User: The target is bacterial ribose-5-phosphate isomerase B.

Target sequence: MKIAIGSDHAGFPLKTALLEQLKVKHEIQDFGSYDPNPVDFPDIAKLVCKAVLGGSAERGIMFCGTGVGASIACNKVPGIRASVCHDIYTAHQCVEHDNVQIIALGAQIIGPTVAKELIDIFLSAEFSTSEEFRRRVDKLSAMDGSK

Starting minibinder: VKPFEIDENNYDDYPKAVEYLKDFRENNDDQEEFNELVRQQLIQMIKIFKRKKKDEDLSDEYKKILRALNELFAKYDVSNETFDLFIELISLLQ

Folding the sequences together gives this model.
């Protein structure tokens, strides 16, 4: 799968720890950060979102301190649905019901082993094609001006 | 308008080229002209790095180039086709 990834300085170690494992099965586009120096997560989030919107990436992953700010930033980009997920159930159901394109993960919340399992579940999940979920996702899109 | 002429062996020229693009956009609101200038600049960089082998001793220089481009594209929009050239450059330098 083609995947865009990004991090701020808080998420950089977790992203770095997982990068080679993710490259085994996936084509990774890493938009930074590229070192532990401070960066503003909204700037990185914009790049990940642009890759997903343009179709060069199918999904995205943001690594931050908690993932909360990264999820908020991504959701301000019209056409993007992002979720912070630190449990198995939200990791697949966010895709299945809400067509989430970008998962946000907190390096202060989970370690690389749990993060890898959540990522695998997120990436393997598919959006339900039933009318009720499509209708609800369309309503979300209307709220941000993308539809 | 012409892209910045990079001396491929002067690694300060790459961030200077990105600053040139930023200065152009800050003084010119023509989105299509900006996009074309960025496209030409990225093509020049891609041609250079396709000829040059990736050099592990230049890791900090590559990161500096990518950081400058990240900052440009966080601030200013380009077409999907031009952004795909940026993605190609990321692949060459990582």
């Amino acid at each position: 799968m083609k995947i865009a990834i990004g991090s701020d300085h808080a998420g950089f170690p977790l992203k770095t720890a997982l990068l080679e494992q993710l490259k085994v099965k996936h084509e990774i586009q890493d938009f930074g950060s590229y070192d532990p120096n401070p960066v503003d997560f909204p700037d990185i989030a914009k790049l990940v979102c642009k890759a997903v919107l343009g179709g060069s990436a199918e999904r995205g992953i943001m690594f931050c301190g908690t993932g909360v700010g990264a999820s908020i930033a991504c959701n301000k980009v019209p056409g993007i649905r992002a979720s912070v997920c630190h449990d198995i159930y939200t990791a697949h159901q966010c895709v299945e019901h809400d067509n989430v394109q970008i998962i946000a993960l907190g390096a202060q919340i989970i370690g690389p082993t749990v993060a890898k399992e959540l990522i695998d579940i997120f990436l393997s999940a598919e959006f339900s094609t039933s009318e009720e979920f499509r209708r609800r996702v369309d309503k979300l899109s209307a709220m941000d001006g993308s539809k | 308008v012409k892209p910045f002429e990079i001396d491929e062996n002067n690694y300060d020229d790459y961030p200077k080229a990105v600053e040139y693009l930023k200065d152009f956009r800050e003084n010119n609101d023509d989105q299509e002209e900006f996009n074309e200038l960025v496209r030409q600049q990225l093509i020049q960089m891609i041609k250079i790095f396709k000829r040059k082998k990736k050099d592990e001793d230049l890791s900090d220089e590559y990161k500096k180039i990518l950081r400058a481009l990240n900052e440009l594209f966080a601030k200013y929009d380009v077409s999907n086709e031009t952004f795909d050239l940026f993605i190609e450059l990321i692949s060459l330098l990582q």

All structures and outcomes here are computed, not measured in experiments.

The first mutant has isoleucine in place of Leu66, which rests on the target's Tyr34 from helix 3, and valine in place of Ile87, which meets the target's Gln29 and Phe31 from helix 4. Is predicted binding gained or reduced?

Reply: Greatly reduced, so the starting sequence remains the working design. The binder shifts, bringing Ile66 against the target's Pro78 and Gly145, and Val87 against its Lys46. Isoleucine branches close to the backbone and may fit poorly beside Tyr34, but this pair alone cannot assign blame.

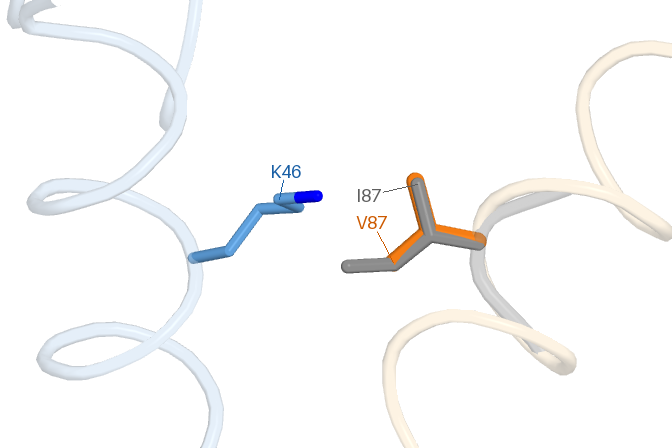
Valine (orange) in place of Ile87 (gray) near the target's Lys46 (blue), with the old binder laid onto the new pose. In every panel, a dashed line is a polar contact in that particular model; the text follows the consensus of the predictions, so the two can differ.

User: Ile90, in helix 4, lies against the target's Phe31. Would leucine in its place be a step backward?

Reply: Yes, predicted binding worsens sharply, and the change is dropped. The mutant cannot be placed reliably on the target, so there are no contacts to explain why such a modest swap costs so much.

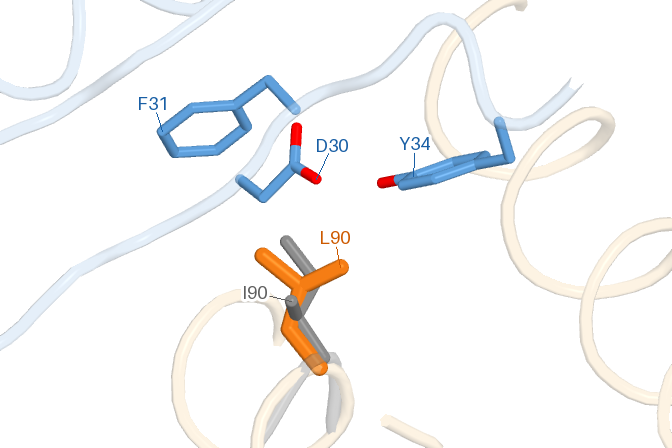
Leucine in place of Ile90, laid onto the earlier pose, with the target's Asp30, Phe31 and Tyr34.

User: Would methionine in place of Leu66, on the target's Tyr34, plus asparagine in place of Ile87, on its Gln29 and Phe31, disrupt binding?

Reply: No, the pair enhances predicted binding, and both changes enter the working design. Met66 still leans on Tyr34, while Asn87 hydrogen-bonds to the target's Ser56. The binder's Gln94 settles against the target's Asp30, although Ile90 leaves Phe31 and backbone hydrogen bonds to the target's Lys46 and Lys50 disappear. Methionine's flexibility or the new polar contact could account for the gain.

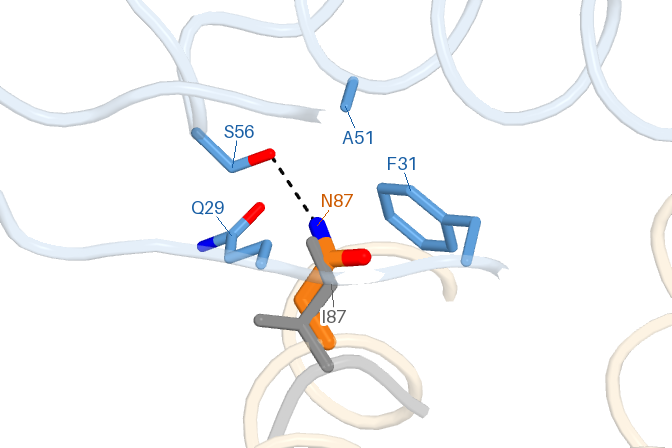
Asparagine in place of Ile87, with the target's Gln29, Phe31, Ala51 and Ser56.

User: Asn70, in helix 3, hydrogen-bonds to the target's Tyr34 and Phe31 backbone and touches its Leu47. Asp77, in a loop, forms a salt bridge with the target's Lys50. Does a mutant with leucine in place of Asn70 and tyrosine in place of Asp77 show enhanced predicted affinity?

Reply: No, it is much diminished, and neither change is kept. Leu70 touches Phe31 and Leu47 without hydrogen bonding, and Tyr77 finds no lasting partner. The binder moves, losing its hydrogen bonds to the target's Ser56 and Asp30 too. The replaced polar groups probably help hold it in register.

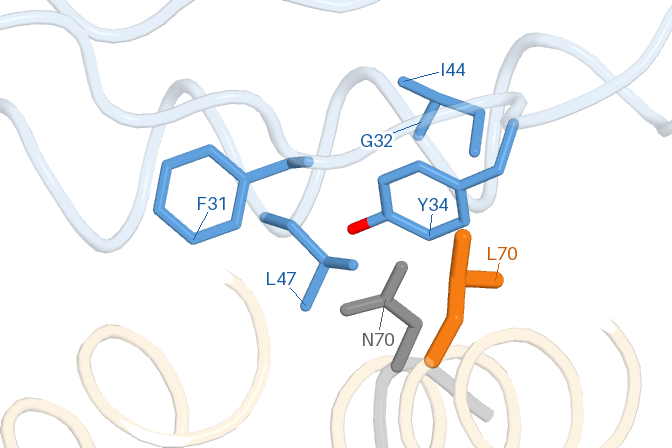
Leucine in place of Asn70, with the target's Phe31, Tyr34 and Leu47.

User: Next come isoleucine in place of Arg67, which pairs with the target's Asp35 from helix 3, and arginine in place of Phe86, which covers its Phe31 and Leu47 from helix 4. Is binding gained or reduced?

Reply: Reduced in the prediction, so the working design stands. Ile67 only grazes the target's Tyr34 and Asp35, while Arg86 keeps Phe31 but not Leu47. Losing the salt bridge and setting a charge on a hydrophobic patch are both plausible costs.

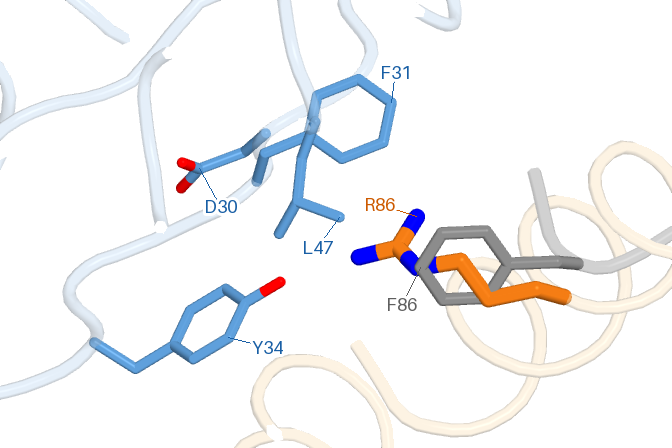
Arginine in place of Phe86, with the target's Asp30, Phe31, Tyr34 and Leu47.

User: In helix 4, Phe83 nestles against the target's Leu47, Lys50 and Ala51, while Asp84 just brushes its Ser56. Would lysine in place of Phe83 and glutamine in place of Asp84 be a step backward?

Reply: Yes, modelled binding worsens greatly, and both are discarded. No dependable bound arrangement emerges. Losing the ring is the likelier cause, since it makes more contact and its replacement would bring a positive charge near Lys50, but the two effects are not separated.

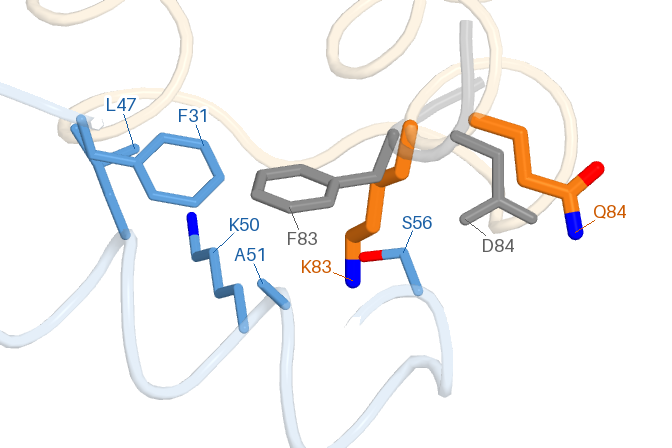
Lysine and glutamine in place of Phe83 and Asp84, with the target's Leu47, Lys50, Ala51 and Ser56.

User: Would tryptophan in place of Asn70, the partner of the target's Phe31, Tyr34 and Leu47, disrupt binding?

Reply: Yes, predicted binding is badly disrupted, so asparagine stays. Trp70 retains the hydrogen bond to the Phe31 backbone and spreads over the target's Tyr34, Val39, Ile44 and Leu47. However, the hydrogen bond to Tyr34 goes, as does packing by the binder's Lys63 and Gln94. The site seems to suit a small polar side chain, and touching more of the target does not ensure a better fit.

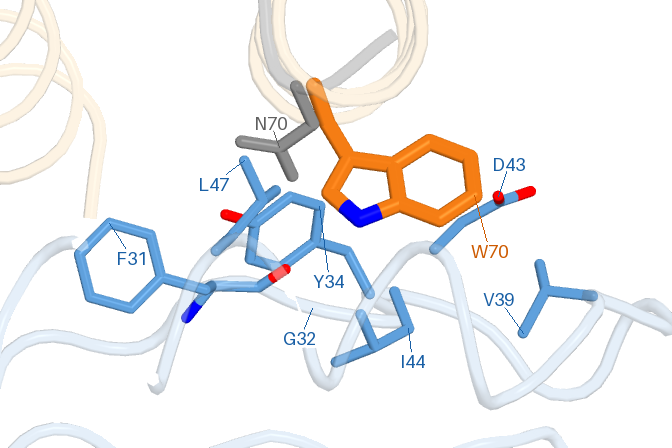
Tryptophan in place of Asn70, with the target's Phe31, Tyr34, Val39, Ile44 and Leu47.

User: Lys63, in helix 3, lies along the target's Tyr34. Does tyrosine in its place enhance affinity over the working design?

Reply: No, predicted affinity is comparable, and lysine is retained. Tyr63 also rests on Tyr34, and the binder's Ala74 picks up the target's Leu47. A ring apparently offers little beyond what lysine's hydrocarbon stem already supplies.

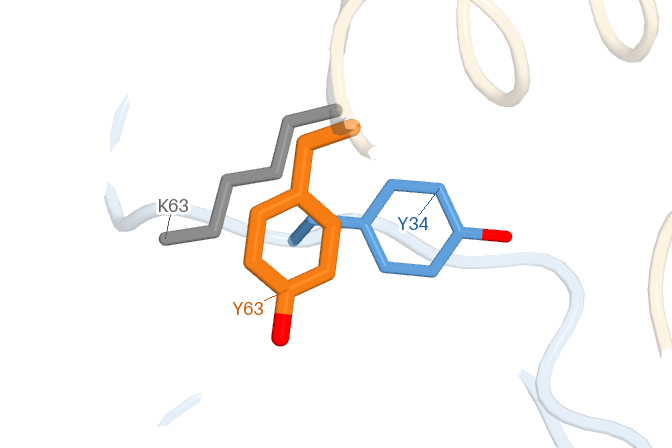
Tyrosine in place of Lys63, with the target's Tyr34.

User: Neither Lys2, in a loop, nor Ser59, in helix 3, touches the target consistently. Is binding gained or reduced with proline in place of Lys2 and alanine in place of Ser59?

Reply: Neither; it is about unchanged in the prediction, and the pair is left out. The new residues also make no lasting contact, which probably explains the indifference.

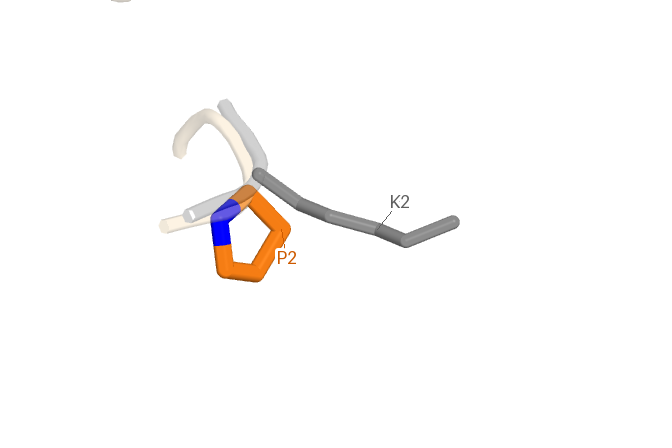
Proline in place of Lys2, with no target residue near enough to draw.

User: Would methionine in place of Lys63, again beside the target's Tyr34, be a step backward?

Reply: No, the prediction is more like standing still, so lysine remains. Met63 keeps the Tyr34 contact. With lysine, tyrosine and methionine faring alike, this position appears to contribute nonpolar surface, with charge mattering little.

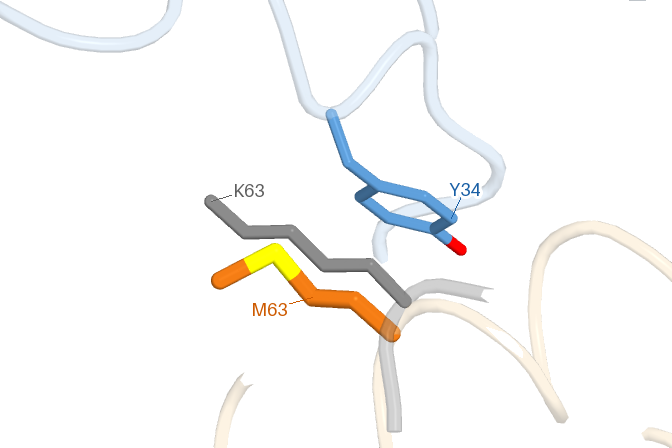
Methionine in place of Lys63, with the target's Tyr34.

User: Would valine in place of Phe83, whose ring meets the target's Leu47, Lys50 and Ala51, disrupt binding?

Reply: Yes, binding is predicted to weaken, and phenylalanine stays. Val83 reaches only Lys50, and the binder's Asp77 loses its salt bridge to that residue. New contacts elsewhere, including backbone hydrogen bonds with the target's Lys46 and Gln29, do not compensate. Valine is probably too short to fill the ring's space.

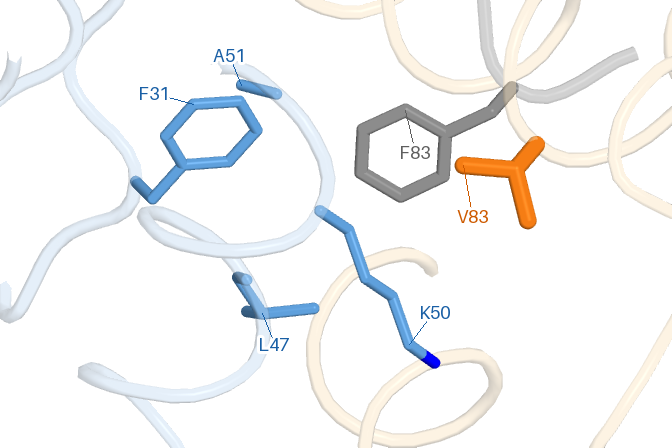
Valine in place of Phe83, with the target's Phe31, Leu47, Lys50 and Ala51.

User: Phe73, in helix 3, makes a backbone hydrogen bond to the target's Lys50. Does the mutant with isoleucine in its place show enhanced affinity?

Reply: No, computed affinity is comparable, and the change is not adopted. Ile73 touches the target's Leu47, while the backbone bond to Lys50 now comes from the binder's Val78. That looks like an even trade.

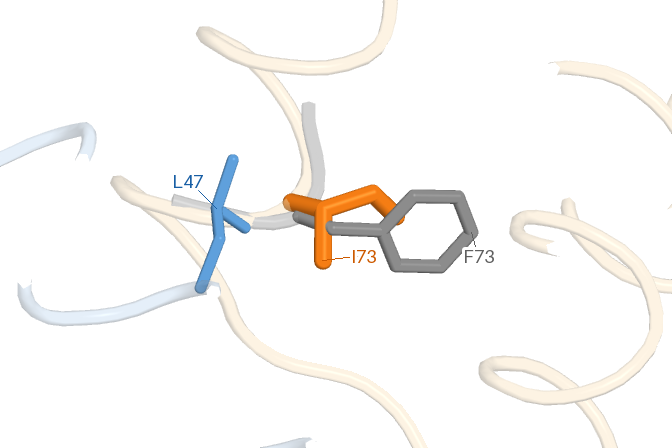
Isoleucine in place of Phe73, with the target's Leu47.

User: Its neighbour Ala74 sits against the target's Asp43. Is binding gained or reduced with valine in place of Ala74?

Reply: Neither; expected binding is much the same, so alanine stays. Val74 keeps Asp43, reaches the target's Leu47 and makes a backbone hydrogen bond to its Lys46. There seems to be room for a larger group, though the added contacts bring no evident benefit.

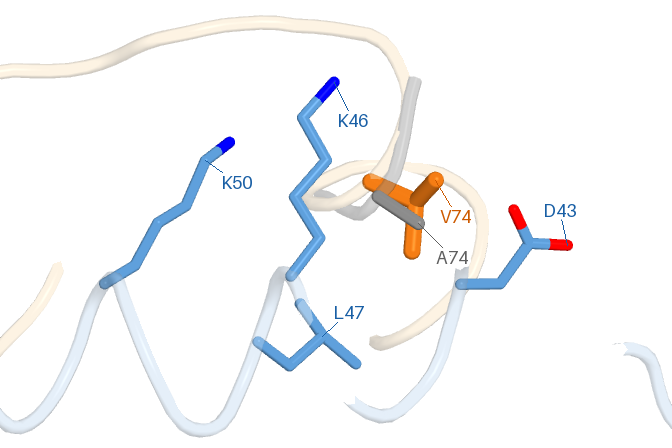
Valine in place of Ala74, with the target's Asp43, Lys46, Leu47 and Lys50.

User: Asp23, in helix 1, has no regular partner on the target. Would glutamate in its place set the binder back?

Reply: No, predicted binding holds level, and the working design is unaltered. Glu23 carries the same charge and likewise stays off the target, so it probably has little influence.

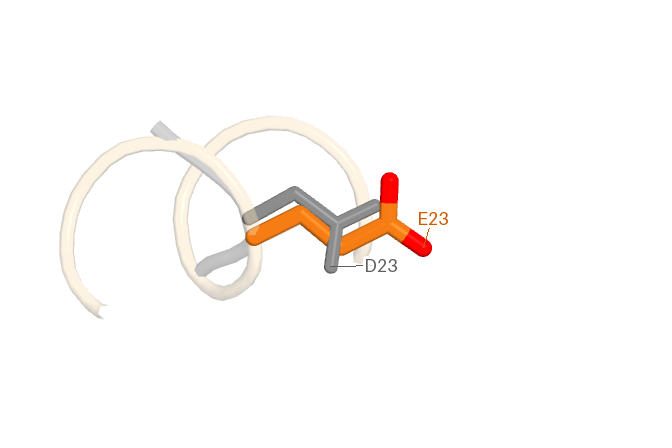
Glutamate in place of Asp23, with no target residue close enough to show.

User: Asn87 hydrogen-bonds to the target's Ser56. Would valine in place of Asn87 disrupt binding?

Reply: No, it enhances modelled binding, and valine joins Met66 in the working design. Val87 fits against the target's Gln29, Phe31 and Ser56. Compact nonpolar packing seems worth more here than a hydrogen bond for which water can compete. The first mutant also carries Val87 and differs from this one only by having Ile66, so its poor showing points to that isoleucine.

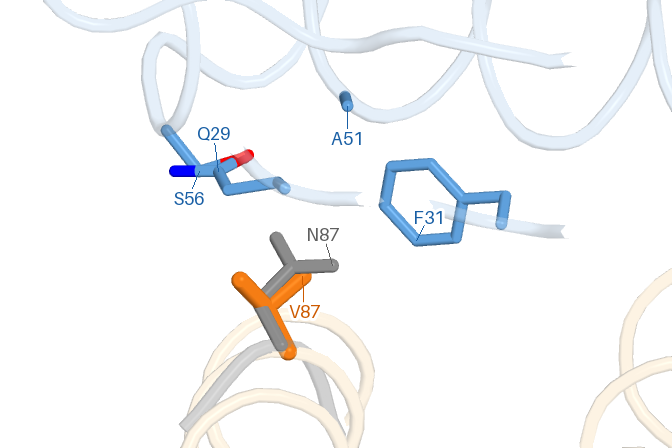
Valine in place of Asn87, with the target's Gln29, Phe31, Ala51 and Ser56.

User: Met66 touches the target's Tyr34, and Phe83 now contacts its Lys50 and Ala51. Do alanine in place of Met66 and methionine in place of Phe83 enhance affinity?

Reply: No, predicted affinity is greatly diminished, and both are dropped. Ala66 still meets Tyr34, though with a much smaller side chain, and Met83 holds Lys50 but loses Ala51. Thinner packing at either position could be responsible.

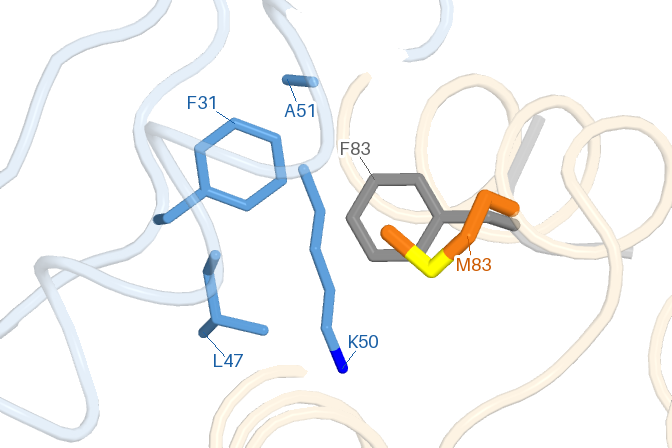
Methionine in place of Phe83, with the target's Phe31, Leu47, Lys50 and Ala51.

User: Phe86 rests on the target's Phe31, and Val87 on its Gln29, Phe31 and Ser56. Is binding gained or reduced with arginine in place of Phe86 and threonine in place of Val87?

Reply: Sharply reduced in the prediction, so neither is carried forward. Arg86 stays on Phe31 and hydrogen-bonds to the target's Tyr34, while Thr87 touches only Gln29, hydrogen-bonding to it. The binder's Asn70 loses its bond to Tyr34 and Lys63 loses its packing there, just as in the other Arg86 mutant. Arginine may therefore unsettle that region, although it is never tested alone.

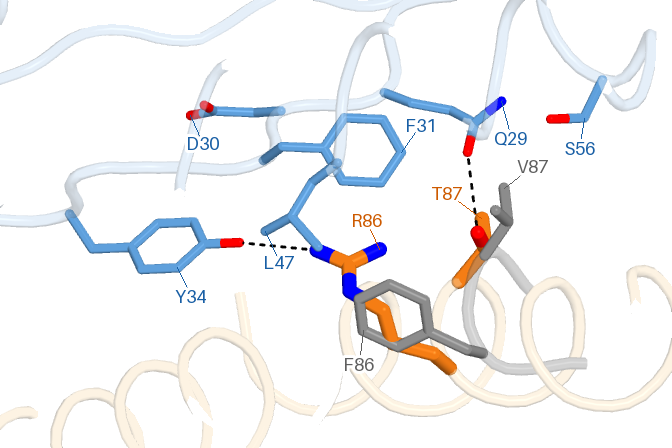
Arginine and threonine in place of Phe86 and Val87, with the target's Gln29, Phe31, Tyr34 and Ser56.

User: Which design comes out best overall?

Reply: The one with methionine in place of Leu66 and valine in place of Ile87. It is predicted to bind far better than the starting design, and its interface is modelled with confidence.

Its sequence: VKPFEIDENNYDDYPKAVEYLKDFRENNDDQEEFNELVRQQLIQMIKIFKRKKKDEDLSDEYKKIMRALNELFAKYDVSNETFDLFVELISLLQ

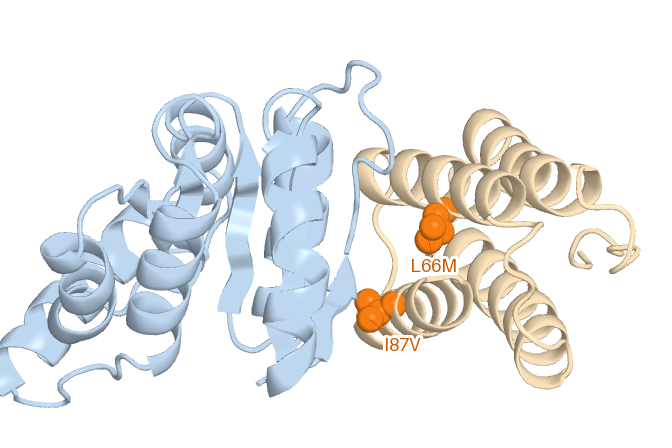
The whole final complex, with the target pale blue, the binder pale orange, and the binder's Met66 and Val87 side chains as orange spheres.

User: What does this target want from a binder?

Reply: The predictions favor hydrophobic cover for the target's Phe31 and Tyr34 and for its helix around Lys50 and Ala51. On the binder, that means flexible methionine at 66, compact valine at 87 and phenylalanine at 83 and probably 86. Polar contacts complete the interface: the small amide of Asn70 bonds to the target's Tyr34 and Phe31 backbone, Gln94 reaches its Asp30 backbone, and Arg67 and Asp77 pair with its Asp35 and Lys50. The case for those salt bridges rests on mutants that alter other contacts too.

Binder positions 63, 73 and 74 tolerate the changes tried without improving, as do those off the interface. The predictions argue against isoleucine at 66, tryptophan at 70, valine at 83 and, for unclear reasons, leucine at 90. Less directly, they discourage leucine at 70, shrinking 66, and placing a positive charge at 83 or 86.